User: A tyrosine on one of the target's helices sits in the middle of the site for this 70-residue minibinder. The target is a 3'-5' exonuclease from Acinetobacter bereziniae.

Target sequence: MNRLMLDFETLSLDECPVILSIGAVVFNENGFLECLSEKIDQQSCLNIGCTIGQDVIDWWDKQSDAAKTAAFGGTTNIGYAMGMLVELYNRHECQEIWSKGSLNDILWANNILKKCGLVKPWKFSREMCFRTFLKYSPKVEFTPEGEAHNALDDAINQAKHFIHIKQALLFKNEVLT

Starting binder: MKIKKTEFGGNVTFKIEDEKGREFMLFYNPSQPKDVKYYAMNGDSLRIPGEEIKDAEEALEKAIEIIKKY

Computed backbone of the complex, before any changes:
């Protein structure tokens, strides 16, 4: 089963935020198939009615130069980048979309797709929360790699963590049965 | 001009690269024939002119005509 893990970096926590960057990875039980990493032109988000929150700006002002460089300075149009995301999902025939946070990145993606005139390729019943999955899964040792608040690195780490948890669940089931 | 068509669930996407190396995506949703747009990778979006775009091929023809004027 192919799945997509999505992560955004944003300038607001509202329902349709300005997107700084998009990270996505398609994965299955065997590993990774394809990644997407795009840094977004903020004006293209503003042009479709996305918002900026001053509290999020203030938070970014306190982050490291490495984190800011990873998220800011993008030039890709948000509609084009969302088209890349839809194509990625469809090309791999993904069965689920995942994000960390039940109503964050997937909700943002759905709202932005609508504003871009794109049809979301995932059914609402296949919108999955990695935070909830973690809560009800066995604890496994996991060390994230790369830059925190880098959208692609975060999506990759979440997908690696997911694969490790699924492997532990399969081992537990074999022992009990 | 390079054009790649993909289709999923009746929705059509054209990935377009012109002779200047500029990249565009055109989306045709048959449920929204009055709101057809393309997006330039490093530029603005444009709504395809017309009251109702009858199919993906009409959308593509109109998009190509506009892109060539840029």
């Amino acid at each position: 089963m192919n799945r997509l893990m999505l992560d955004f970096e944003t300038l607001s926590l509202d329902e349709c935020p300005v997107i700084l960057s998009i990270g996505a990875v398609v994965f299955n039980e065997n590993g990774f198939l394809e990644c997407l990493s795009e840094k977004i032109d903020q004006q293209s988000c503003l042009n479709i009615g996305c918002t900026i929150g001053q509290d999020v700006i203030d938070w970014w002002d306190k982050q490291s130069d490495a984190a800011k460089t990873a998220a800011f300075g993008g030039t890709t149009n948000i509609g084009y980048a969302m088209g890349m995301l839809v194509e990625l999902y469809n090309r791999h025939e993904c069965q689920e979309i995942w994000s960390k946070g039940s109503l964050n990145d997937i909700l943002w993606a759905n709202n932005i797709l609508k504003k871009c005139g794109l049809v979301k390729p995932w059914k609402f019943s296949r919108e999955m929360c990695f935070r909830t999955f973690l809560k009800y899964s066995p604890k496994v040792e996991f060390t994230p790699e790369g830059e925190a608040h880098n959208a692609l690195d975060d999506a990759i780490n979440q997908a690696k963590h997911f694969i490790h948890i699924k492997q532990a669940l399969l081992f537990k089931n074999e022992v009990l049965t | 001009m390079k054009i790649k068509k993909t289709e999923f669930g009746g929705n059509v996407t054209f990935k377009i690269e012109d002779e200047k190396g500029r990249e565009f995506m055109l989306f045709y949703n048959p449920s929204q024939p009055k709101d057809v747009k393309y997006y330039a990778m490093n530029g603005d979006s444009l709504r395809i002119p017309g009251e109702e775009i009858k199919d993906a091929e009409e959308a593509l023809e109109k998009a190509i005509e506009i892109i060539k004027k840029y």

How do they meet?

Model: Every structure and binding outcome here comes from prediction, and none from measurement. The tyrosine is the target's Tyr80, surrounded by the binder's Glu23, Met25, Tyr39 and Met41. The binder's strands cover the neighboring helical surface, while its residues 41 to 43 hydrogen-bond to the target's loop at Thr75 and Asn77.

User: Does changing the binder's tyrosine 39 to serine, methionine 41 to isoleucine and glycine 43 to serine make it a weaker binder?

Model: Yes, it is predicted to be weaker, and its placement becomes uncertain. Tyr39 lies against the target's Asn77, Gly79, Tyr80 and Cys116, a patch that serine is probably too small to cover. Met41 and Gly43 both bind the target's Asn77 through their backbones, so any of the changes could be responsible.

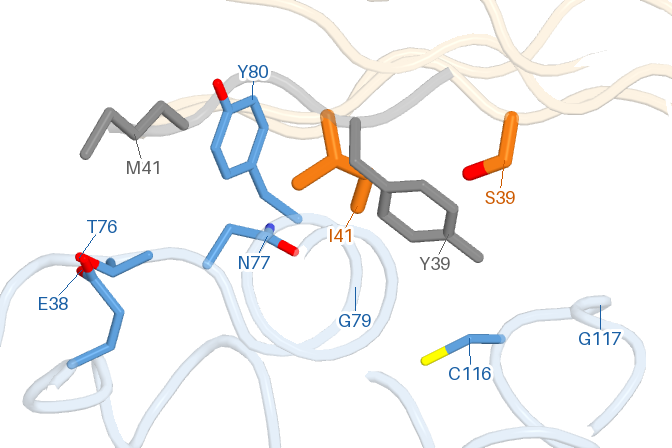
Tyrosine 39 to serine and methionine 41 to isoleucine, overlaid on the earlier pose near Asn77, Tyr80 and Cys116, with old side chains gray, new ones orange and target residues blue. Only one of the repeated predictions is pictured each time, with dashes for its possible hydrogen bonds; the text counts only contacts that most of the models share.

User: Tell me what phenylalanine 8 to tyrosine with alanine 40 to serine does to affinity.

Model: It raises predicted affinity, making this variant the current lead. Position 8, on the first strand, still rests against the target's Asn90, and position 40 still only grazes Asn77 and Tyr80. The binder's Thr6 and Thr13 gain hydrogen bonds to the target's Glu87, which may help, but neither change can be credited alone.

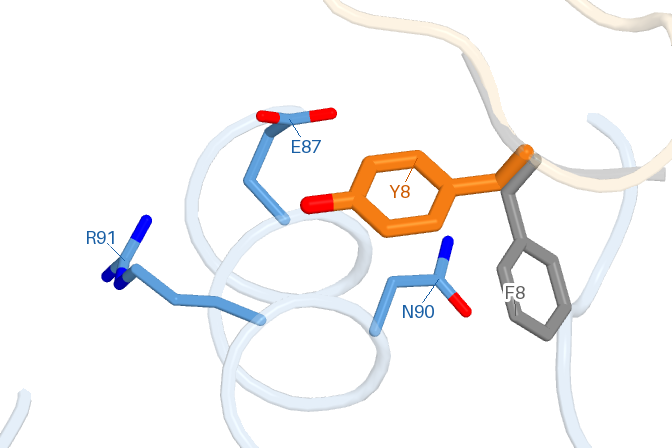
Phenylalanine 8 to tyrosine, beside the target's Glu87, Asn90 and Arg91.

User: If we introduced methionine 25 to phenylalanine and glycine 43 to aspartate, should we expect improvement?

Model: No, expect a decline. On the third strand, Phe25 keeps methionine's contacts with the target's Tyr80, Gly83 and Met84 and adds Glu87, while Asp43 keeps the backbone bond to Asn77. The binder's Tyr8 gains contacts, but its Thr13, Lys37 and Tyr39 lose some. The rigid ring or the new charge may shift how the sheet sits.

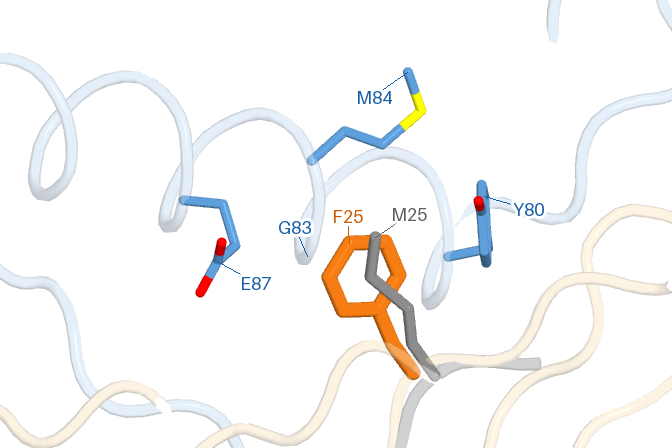
Methionine 25 to phenylalanine, with the target's Tyr80, Gly83, Met84 and Glu87.

User: Does asparagine 42 to phenylalanine weaken binding?

Model: Yes, the prediction is much weaker, with no dependable binding arrangement. In the current lead, this loop asparagine hydrogen-bonds to the target's Thr75. A phenyl ring cannot do that, and may also be too bulky here.

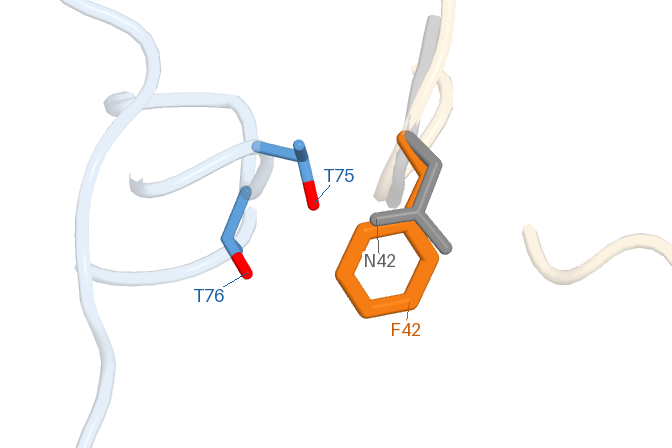
Asparagine 42 to phenylalanine, overlaid on the earlier pose beside the target's Thr75 and Thr76.

User: What does tyrosine 39 to arginine do to affinity?

Model: It lowers predicted affinity sharply, leaving the binder's position unresolved. Tyr39, on the fourth strand, lays its ring over the target's Gly79 and hydrogen-bonds to the backbone of Cys116. Arginine can donate hydrogen bonds too, but its long, charged chain probably fits this patch poorly.

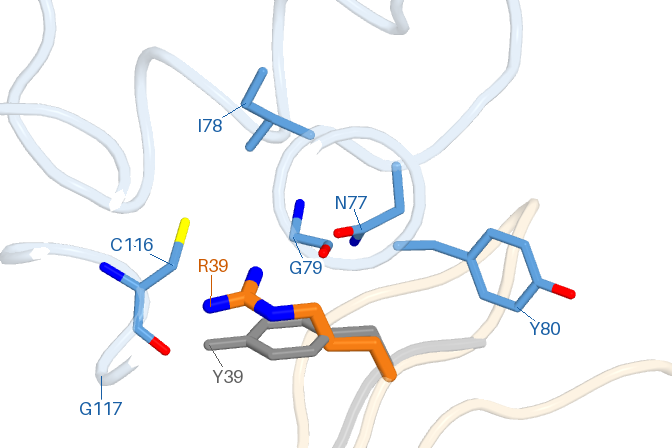
Tyrosine 39 to arginine, overlaid on the earlier pose near the target's Gly79, Tyr80 and Cys116.

User: Should we expect phenylalanine 24 to methionine to improve the binder?

Model: No, a decline is expected. Either side chain only brushes the target's Tyr80, yet the binder's Thr13 loses its hold on Glu87, and its Lys37 loses a bond to the backbone of Lys115. The effect looks indirect, perhaps through how the ring supports the binder's own sheet.

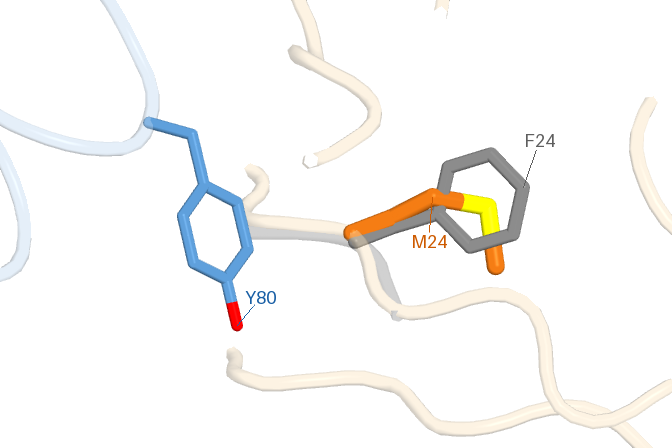
Phenylalanine 24 to methionine, near the target's Tyr80.

User: Do asparagine 11 to lysine and phenylalanine 27 to isoleucine make it a weaker binder?

Model: Yes, far weaker by prediction, and the complex is no longer well defined. Asn11 only skims the target's Val119, whereas Phe27 lies against Gly83 and Leu118. Glycine leaves room on a helix for a flat ring, so losing Phe27 is the likelier cause, though the changes are not separated.

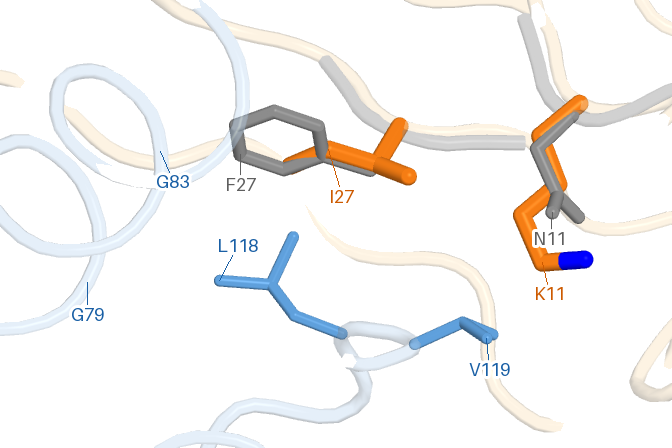
Phenylalanine 27 to isoleucine and asparagine 11 to lysine, overlaid on the earlier pose near the target's Gly83, Leu118 and Val119.

User: Tell me what tyrosine 8 to proline with tyrosine 39 to phenylalanine does to affinity.

Model: It lowers the computed affinity. Pro8 still touches the target's Asn90. Phe39 covers the same residues as tyrosine but, lacking the hydroxyl, loses the bond to the backbone of the target's Cys116. That could explain the drop, as could proline disturbing the first strand.

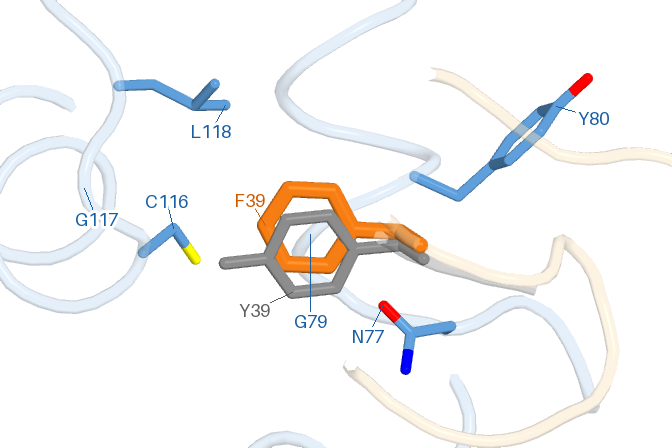
Tyrosine 39 to phenylalanine, among the target's Asn77, Gly79, Tyr80 and Cys116.

User: If we introduced tyrosine 8 to phenylalanine and methionine 25 to histidine, would the binder improve?

Model: No, expect a steep decline, with no trustworthy fit. Phenylalanine at position 8 meets the target's Asn90 in the starting design, so suspicion falls more on His25. It puts a polar ring where methionine fits against the target's Tyr80, Gly83 and Met84.

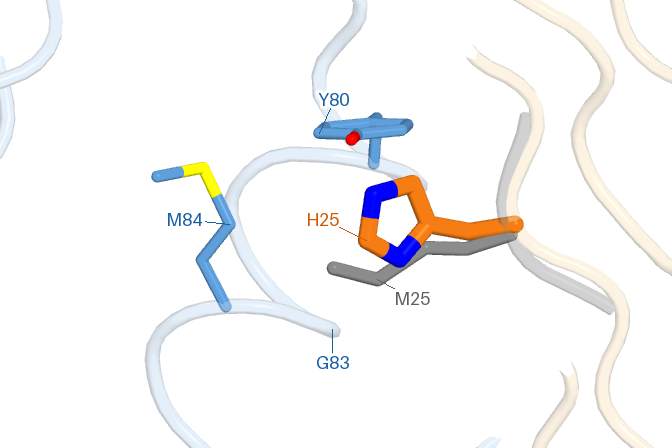
Methionine 25 to histidine, overlaid on the earlier pose by the target's Tyr80, Gly83 and Met84.

User: Is binding weaker with asparagine 11 to histidine, methionine 25 to histidine and serine 45 to phenylalanine?

Model: Yes, it is predicted to be much weaker, and the docking is unreliable. His25 again faces a largely nonpolar patch, and Phe45, on the fifth strand, cannot make serine's hydrogen bond to the target's Asn77. Asn11 has little contact to lose, but the blame cannot be divided.

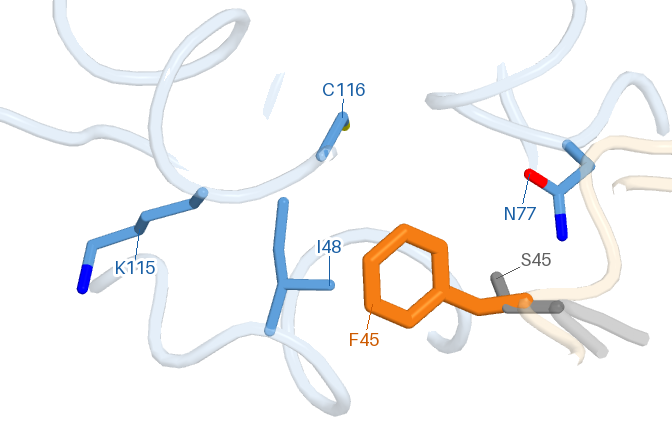
Serine 45 to phenylalanine, overlaid on the earlier pose near the target's Asn77, Lys115 and Cys116.

User: What happens to affinity with asparagine 11 to glutamine and tyrosine 39 to valine?

Model: Predicted affinity falls a long way, and no clear binding mode emerges. Valine has neither the ring that covers the target's Gly79 nor a polar group for the backbone of Cys116. That seems more serious than lengthening Asn11 at the edge of the site, though both may contribute.

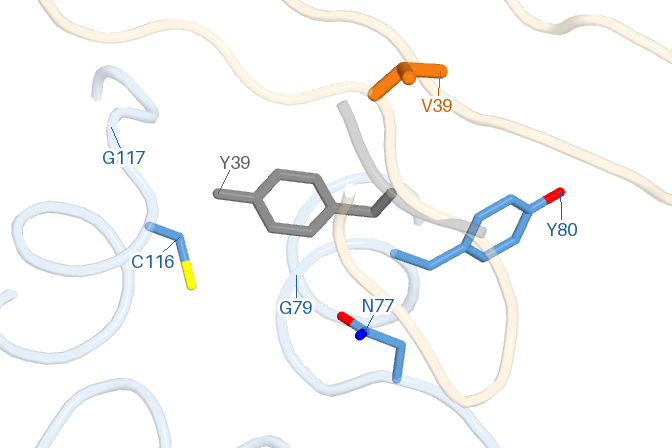
Tyrosine 39 to valine, overlaid on the earlier pose near the target's Gly79, Tyr80 and Cys116.

User: Would we expect asparagine 42 to serine to help?

Model: No, expect a decline, milder than with phenylalanine, though the placement is again doubtful. Serine is polar but shorter, and may not reach the target's Thr75 or support the binder's loop as asparagine does.

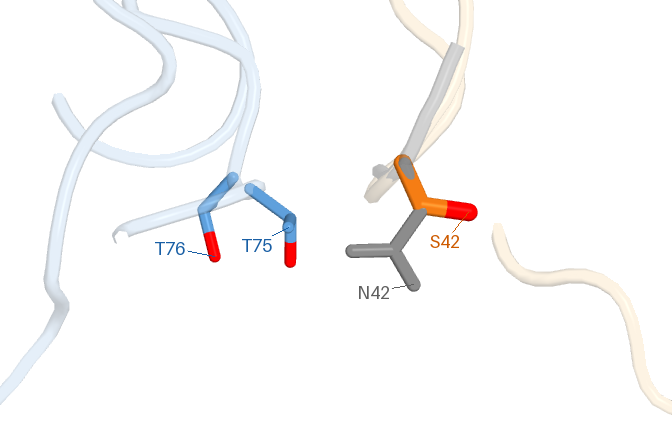
Asparagine 42 to serine, beside the target's Thr75 and Thr76.

User: Do phenylalanine 24 to tyrosine, serine 40 to aspartate and methionine 41 to arginine weaken the binder?

Model: No, it is predicted to be much stronger, and this variant becomes the current lead. Arg41 keeps the backbone bond to the target's Asn77 and the contact with Tyr80, and adds a salt bridge to Glu38. Tyr24 and Asp40 remain peripheral, while the binder's Thr13, Asn29 and Lys37 lose contacts. The salt bridge is a plausible source of the gain, but the changes arrive together.

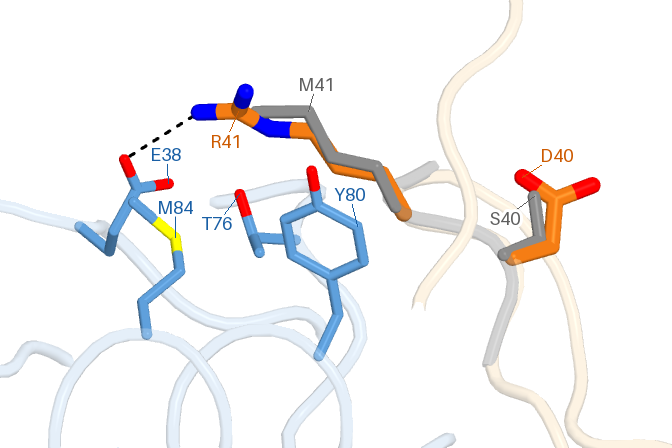
Methionine 41 to arginine and serine 40 to aspartate, with the target's Glu38, Thr76, Tyr80 and Met84.

User: Tell me what arginine 41 to valine does to affinity.

Model: It greatly lowers predicted affinity, and the binder has no settled position. Valine cannot pair with the target's Glu38, and its short, branched side chain probably covers Tyr80 poorly. Methionine docks without a charge in earlier designs, so length seems to matter too.

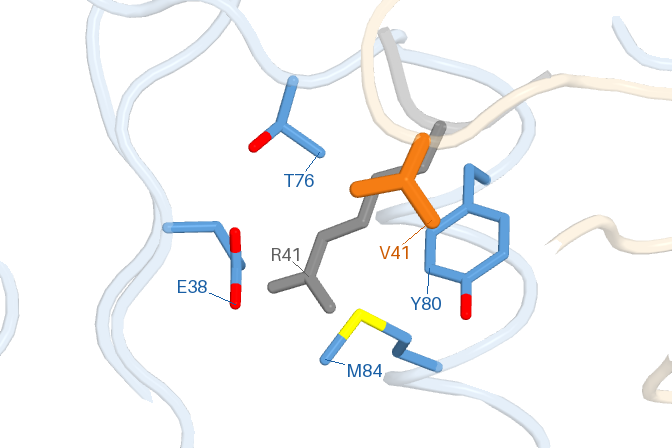
Arginine 41 to valine, near the target's Glu38 and Tyr80.

User: If we introduced methionine 25 to arginine and arginine 41 to alanine, should we expect a better binder?

Model: No, expect a large decline and an uncertain complex. Ala41 gives up the salt bridge and most of the side chain lying along the target's Tyr80, while Arg25 brings a charge to the patch at Gly83 and Met84. Either could be costly.

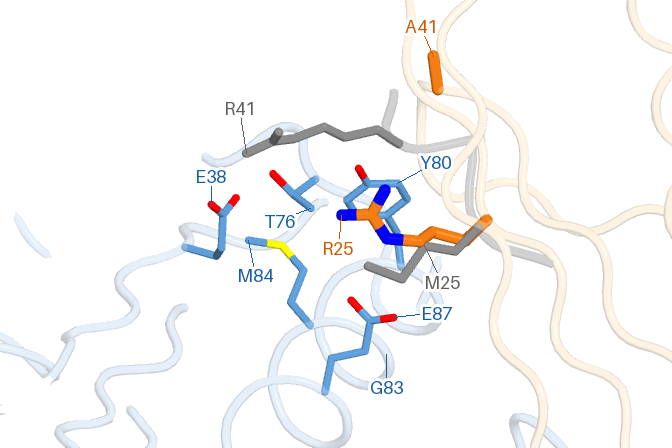
Methionine 25 to arginine and arginine 41 to alanine, overlaid on the earlier pose near the target's Glu38, Tyr80 and Met84.

User: Does tyrosine 39 to histidine make it a weaker binder?

Model: No, a much stronger one by prediction, so it becomes the current lead. His39 gives up touching the target's Asn77 but keeps Gly79, Tyr80 and the bond to the backbone of Cys116. The binder's Tyr8 gains contact with Val86 and Val119, including a bond to the latter's backbone, while its Thr6 and Asn42 lose hydrogen bonds. The smaller ring may let the sheet settle better, though the same Tyr8 gains appear in the less favorable Phe25 variant, so they are not a full explanation.

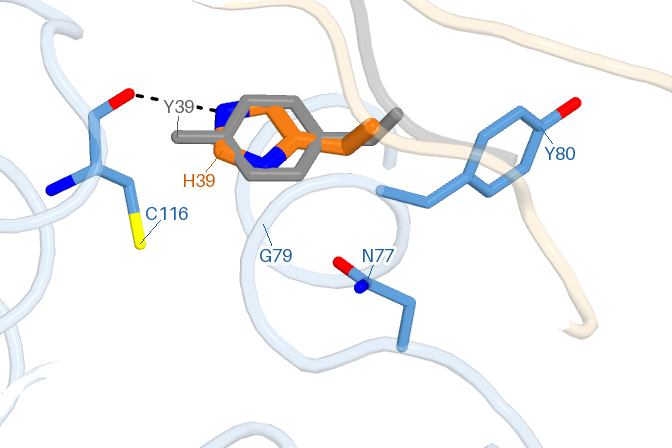
Tyrosine 39 to histidine, with the target's Asn77, Gly79, Tyr80 and Cys116.

User: Which design is best overall?

Model: The His39 variant, which also carries Tyr8, Tyr24, Asp40 and Arg41. It is predicted to bind far better than the start, with a confidently modelled interface.

Final binder: MKIKKTEYGGNVTFKIEDEKGREYMLFYNPSQPKDVKYHDRNGDSLRIPGEEIKDAEEALEKAIEIIKKY

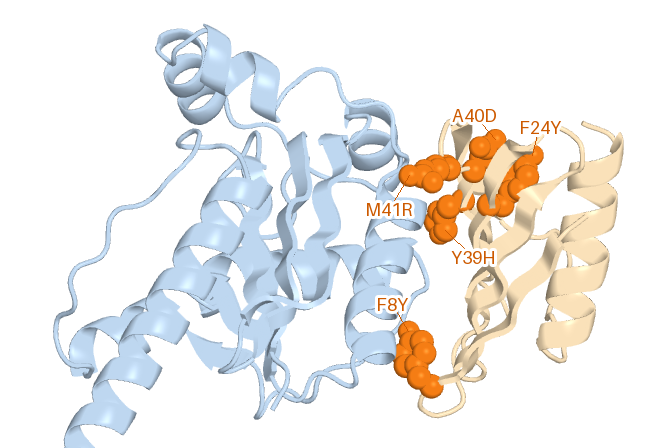
The final complex, with the target pale blue, the binder pale orange and side chains that differ from the start as orange spheres.

User: What does this target want from a binder?

Model: The predictions favor surrounding the target's Tyr80 while gripping the loops on either side. At binder position 39, they favor a ring that covers Gly79 and hydrogen-bonds to the backbone of Cys116, with histidine ahead of tyrosine. At 41, they favor a long side chain along Tyr80, with arginine also reaching Glu38.

The best design keeps flexible, nonpolar Met25 and aromatic Phe27 over the target's Gly83, Glu23 bonded to Tyr80, and Tyr8 against Asn90 and Val119. Its small Gly43 and Ser45 hold the target's Asn77, although evidence for these supporting positions comes from combined changes or contacts alone. Asparagine at 42 and an aromatic ring at 24 are also favored, even though neither is a main contact in the final complex.

The predictions argue against side chains without a ring at 39, short ones at 41 and, more tentatively, polar or charged ones at 25.